Target, a bacterial nucleotidyltransferase: MDVIINAFREATATFAYLACLDLEELKKMLGDERLVDGMQNGRAQKFEYTTELCWKAIKAFLKEQEGIDEASPKKIIKAHYLAGYSTEDDYLLLLDTIEDRNRLSHVYDAETFNSILVRLPGYAALFERVSAQLSKDAG

Starting design, a 92-residue minibinder: NDAEDAETARKIAIAIVSVKILATQHIDLLDLSVDELEDLFENALERLREMIEDSSLSDAQKAALRDLLADAEEAIEEALPAFKARRRRRRQ

Co-folded model of the target and the binder:
């Protein structure tokens, strides 16, 4: 439990930093689009990684704290909500993270990719709330 | 003024940390040659140094940003040789 919750916390911190970068300002300061493109791809990769750690951390938390042992990400997220650990809005946002992570595996156009990237700051705030909840209540 | 200086220092610090993260964590995603990566990061670091020195920030703020930049330079100097070595192995 502690290992996965700590890994999720660390990943969330890096993801939150990347998700909230002002890439237009960085482009102006550094003058090289390759740096901005790299940051964009890096934030998407970190989102995928952090989303996986999120539901795995919730799974470990529920098993230890509630004796709940769900296997699929969406069932784990639902059990977390039903046990009273998240608001309904955060529950729905967590489901959205699973859907958007799955979409990144199949994205073929810039419009779809950019629509996911626009949501990342909200997802970063969400992961911070979940990470804080898991750290506070695990123990 | 103090609020404007703090925002300027913050933007430069964010840029330094962002370049460091790109080099140490996402270098493969750039899809560039070793020579292109060396040029990219050397130019980025030089530009950041110029931003610090050309700014109207206080001596204390410049000193803090110089320390942050030096840390980023060290990390990037370690990251590039490691990347180069990984690339050489895959070709052999």

The site was largely helical, with hydrophobic target residues Y17, L18, M29, L30, L35 and M39 alongside charged E25, D32, R34 and K46. The binder met it mainly through helices 1 and 2. All structures and binding outcomes here were computed, and none was measured experimentally.

## Candidate 1

The binder mutations were K11→R, V17→E, A44→P and R47→K. K11 had formed a salt bridge with target E25, V17 touched target Y17, A44 grazed target L30 and L35, and R47 hydrogen-bonded to the target backbone at M29 and L30.

Predicted affinity decreased. R11 and K47 preserved the polar contacts, but binder S18 lost its hydrogen bond to target Y17. P44 reached target L35, though proline may have distorted helix 2.

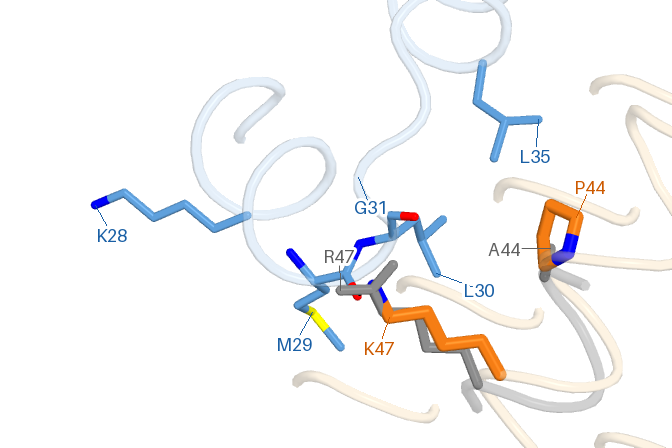
R47→K and A44→P near target M29, L30 and L35, with old side chains gray, new ones orange and target residues blue. Here and below, any dashes link polar atoms that lie close in one sampled model; some don't hold up in repeat predictions, and the text doesn't count them.

## Candidate 2

K11→L, L40→V and R47→E altered the salt-bridging lysine, the backbone-binding arginine and a leucine resting against target D32, R34 and L35.

The candidate was predicted to bind far worse and could not be placed reliably. Losing both polar anchors was a plausible cause.

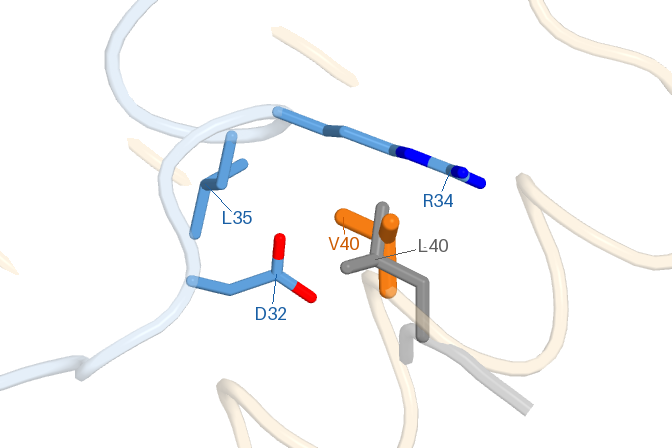
L40→V beside target D32, R34 and L35.

## Candidate 3

K11→E and R47→N changed the same basic residues, while L30→F replaced a leucine that skimmed target R34 and G38.

Predicted affinity fell sharply, leaving no dependable binding geometry. Binder E11 may have repelled target E25, although this mutation was not isolated.

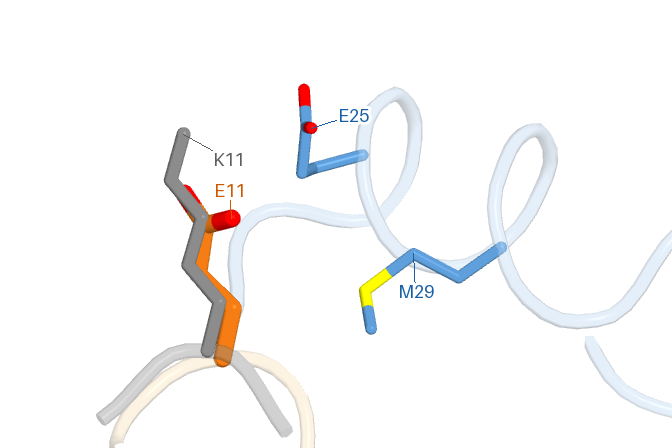
K11→E near target E25 and M29.

## Candidate 4

I21→Y enlarged a helix 1 residue that lay against target Y17.

Predicted binding was essentially unchanged, and the starting design remained the incumbent. The tyrosine contacted target T14 and L18 instead, while the backbone of binder I14 lost its hydrogen bond to target Y17, perhaps an even trade.

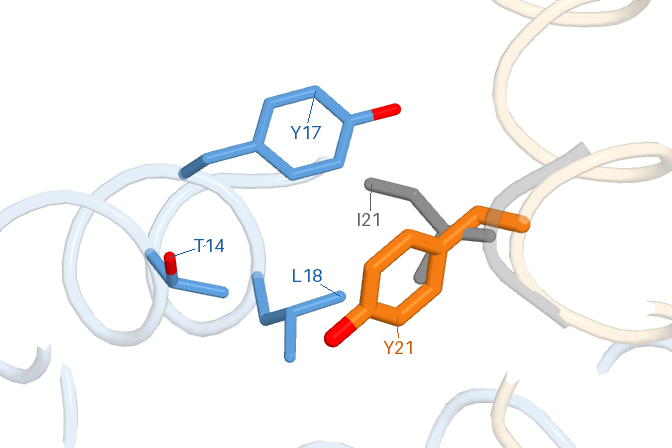
I21→Y among target T14, Y17 and L18.

## Candidate 5

H26→F replaced a histidine sitting over target G42.

This was predicted to strengthen binding and became the incumbent. F26 still covered target G42 and added L18, while binder S18 gained contact with target L26. Glycine leaves a helix surface exposed, which probably suited a flat, nonpolar ring.

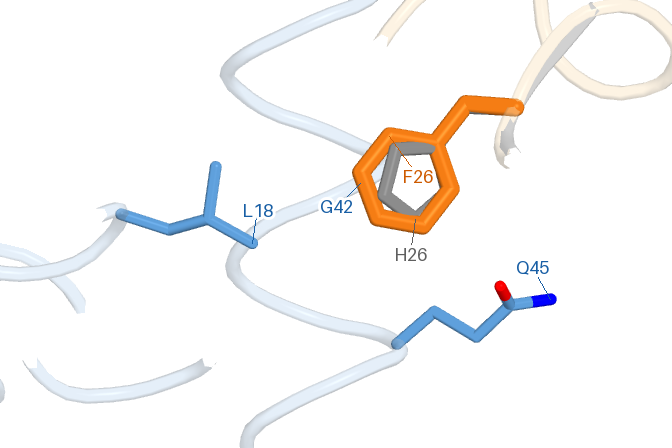
H26→F with target L18, G42 and Q45.

## Candidate 6

K11→F, V19→I, F26→I and L29→Y all lay in helix 1. K11 had paired with target E25, V19 touched target L30, F26 covered target L18 and G42, and L29 met target N41 and Q45.

Predicted affinity decreased greatly. F11 stayed against target E25 and M29 without a salt bridge, I19 shifted to target M39, I26 met target G42 and K46, and Y29 retained target Q45. The missing charge at 11 and ring at 26 were both suspects.

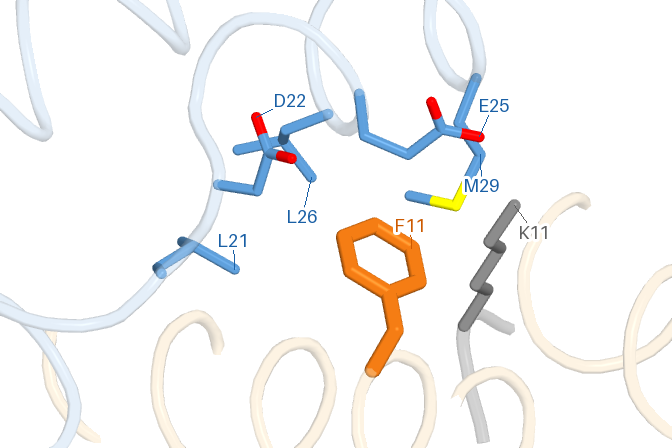
K11→F near target L21, E25 and M29.

## Candidate 7

I14→M, L22→V, L30→H and R47→W came together. I14 had hydrogen-bonded through its backbone to target Y17, L22 nestled against target L35, G38 and M39, binder L30 was peripheral, and R47 bonded to the backbone of target M29.

Binding was predicted to be much weaker, with no trustworthy arrangement of the complex. Valine may have underfilled the central patch, and tryptophan could hardly mimic arginine.

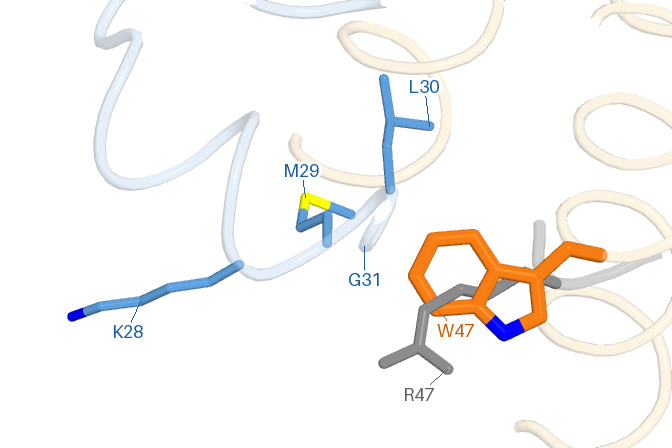
R47→W beside target K28 through G31.

## Candidate 8

The mutations were I12→E, F26→Q and L32→Y. I12 had brushed target M29, F26 covered target L18 and G42, and loop residue L32 leaned on target R34.

A large decrease in predicted affinity followed, and the binder's placement became uncertain. Removing the ring at 26 may have contributed.

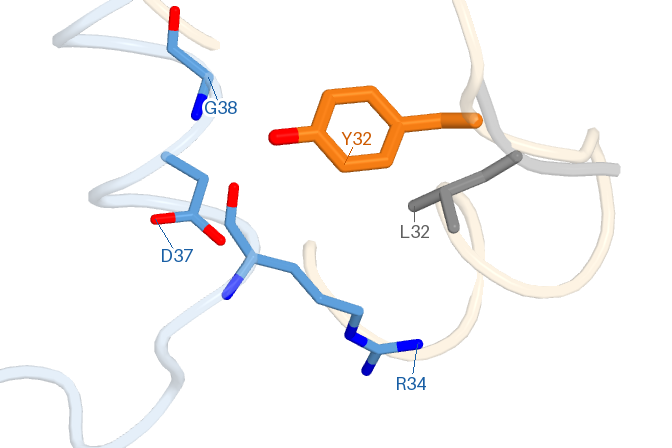
L32→Y, overlaid on the incumbent's pose, near target R34, D37 and G38.

## Candidate 9

Q25→E put a charge on a residue that had only grazed target T14 and K46.

Predicted affinity held about level, so the mutation was not kept. The glutamate formed a salt bridge with target K46, whose benefit was possibly offset by the cost of shedding water.

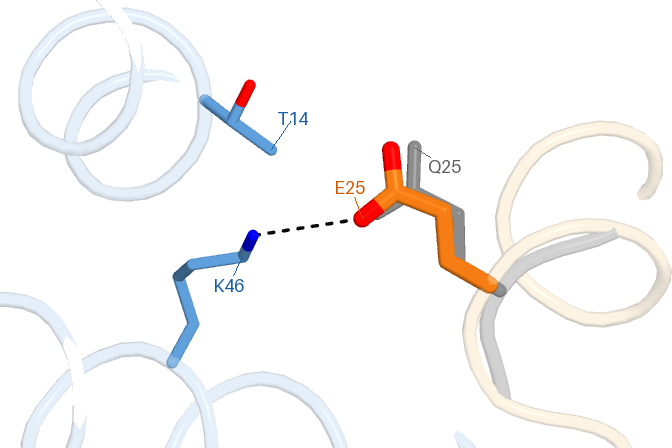
Q25→E with target T14 and K46.

## Candidate 10

L40→F enlarged the helix 2 leucine adjoining target D32, R34 and L35.

The candidate was predicted to bind worse. Phenylalanine touched the same residues, so the contacts did not explain the loss; its rigid ring may have fitted less well.

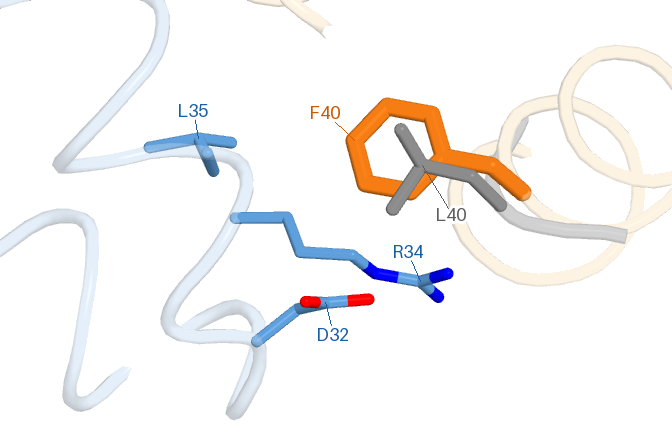
L40→F against target D32, R34 and L35.

## Candidate 11

A15→M and V17→M were combined with Q25→E. A15 had touched target M29, V17 touched target Y17, and Q25 scarcely reached the target.

Predicted affinity increased, and all three were carried forward. M15 spanned target E25, L26 and M29, M17 stayed on target Y17, and binder E25 paired with target K46. Binder I14 gained target C20 and L21, though S18 lost its hydrogen bond. Since Q25→E alone had been neutral, the methionines probably helped through broader hydrophobic packing.

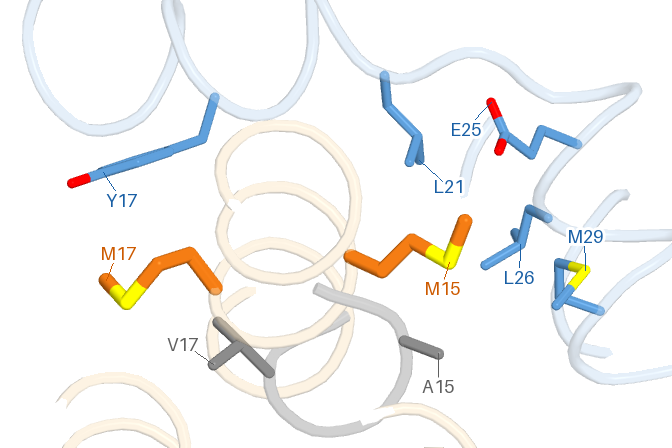
A15→M and V17→M with target Y17, E25, L26 and M29.

## Candidate 12

Next came S18→H, L22→D and R47→E. S18 had sat against target L21 and M39, and L22 against target G38 and M39, while R47 by now made only glancing contact.

The mutations were predicted to weaken binding severely, and no reliable complex emerged. Burying aspartate in a nonpolar patch was probably costly, and histidine may have crowded position 18.

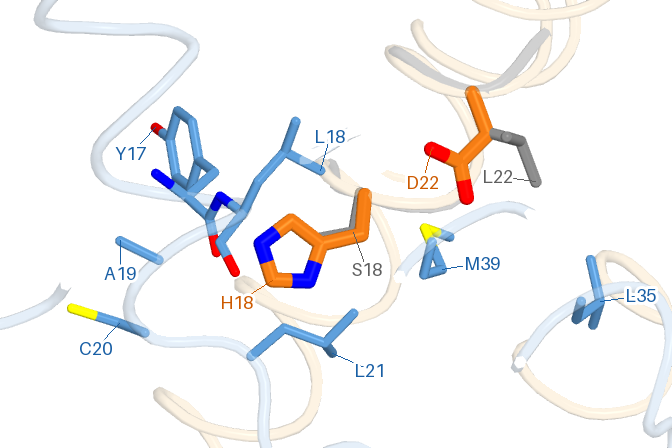
S18→H and L22→D, overlaid on the incumbent's pose, near target L21, L35 and M39.

## Candidate 13

A13→R, E42→K, D54→N and P81→A were spread over the binder's three helices, at positions without sustained target contact.

The candidate was predicted to bind better and became the incumbent. The new residues made no lasting contacts either, leaving the gain unexplained by the interface. Removing proline may have steadied helix 3, but no mutation was tested alone.

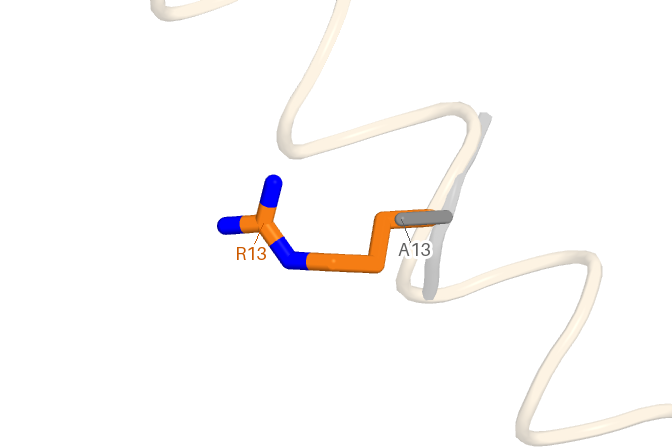
A13→R, with no target residue close enough to draw.

## Candidate 14

S56→G changed a loop residue that did not consistently touch the target.

Predicted binding stayed about the same, and serine was retained. Glycine likewise made no persistent contact, which probably accounted for the indifference.

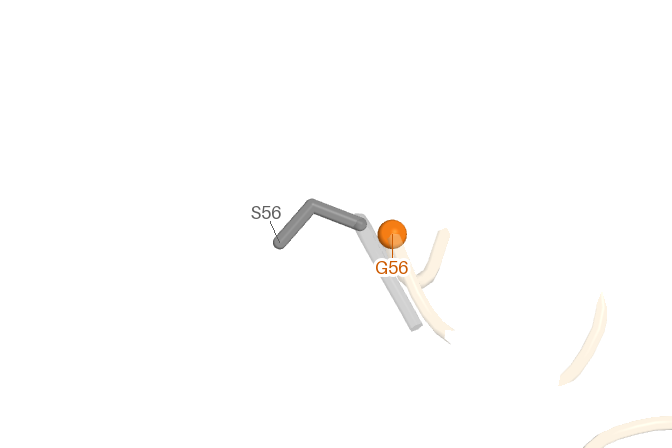
S56→G, with no target residue in drawing range.

## Candidate 15

M17→V and F26→H restored starting residues, alongside M51→L. M17 had contacted target Y17, F26 now lay across target G42, Q45 and K46, and M51 touched target M29.

Predicted affinity dropped. Each position kept its partners and H26 even hydrogen-bonded to target Q45, although binder M15 lost contact with target E25. The result fitted the earlier preference for phenylalanine without isolating it.

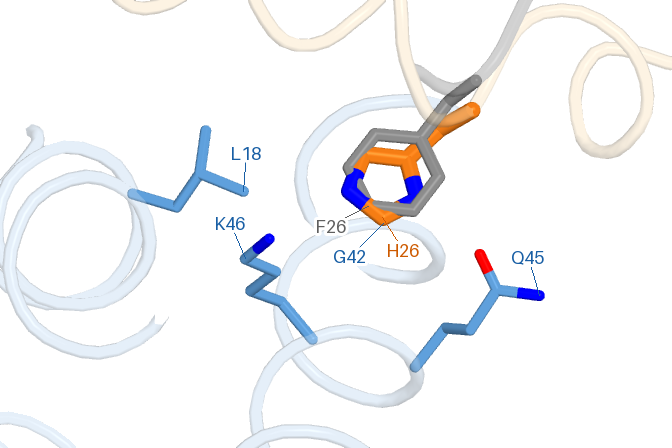
F26→H near target G42, Q45 and K46.

## Candidate 16

The mutations were M17→W, S18→T, L40→Q and A44→I. M17 had rested on target Y17, S18 on target L21 and M39, and L40 on target D32, R34 and L35; A44 was marginal.

They were predicted to weaken binding, and the incumbent stood. W17 kept target Y17, T18 moved to target M29, Q40 hydrogen-bonded to target D32, and I44 reached target L30. Binder I14 lost target C20 and L21, suggesting that added bulk had displaced helix 1.

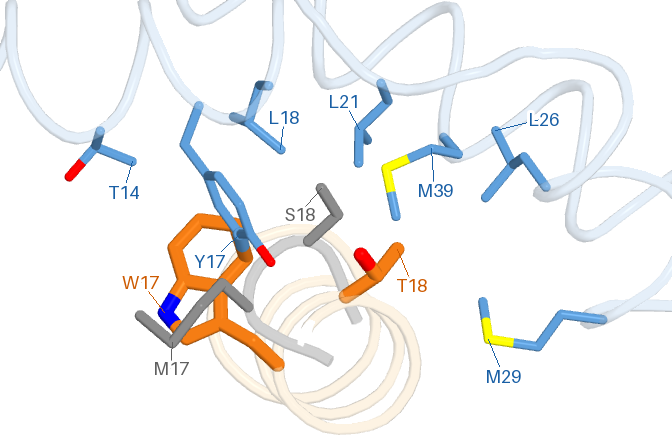
S18→T and M17→W among target Y17, L21, M29 and M39.

## Final design

Candidate 13 was the overall best: NDAEDAETARKIRIMIMSVKILATEFIDLLDLSVDELEDLFKNALERLREMIENSSLSDAQKAALRDLLADAEEAIEEALAAFKARRRRRRQ

It carried A13→R, A15→M, V17→M, Q25→E, H26→F, E42→K, D54→N and P81→A. It was predicted to bind far better than the start, through a confidently modelled interface.

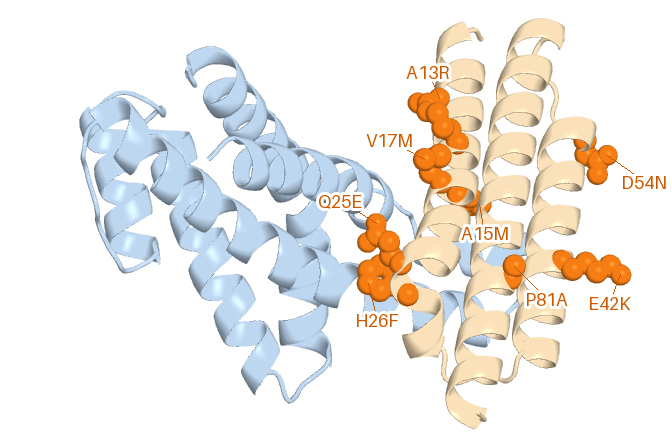
The final complex, with the target pale blue, the binder pale orange and mutated side chains as orange spheres.

## What the predictions favored

The predictions favored a largely hydrophobic face on binder helix 1. Phenylalanine at 26, over target G42, had the clearest support. Methionines at 15 and 17, against target M29 and Y17, were favored as part of a group. Binder I14, I21, L22 and a small S18 filled out this face, while helix 2 preferred leucine to phenylalanine at 40.

Complementary charges bordered the patch: binder K11, E25 and D39 paired with target E25, K46 and R34, respectively, although the bridge to K46 alone brought no clear predicted gain.

The changes to avoid, all inferred from combined mutations, were removing the positive charge at 11 or 47, shrinking or charging L22, enlarging S18, losing the ring at 26 and putting proline into helix 2.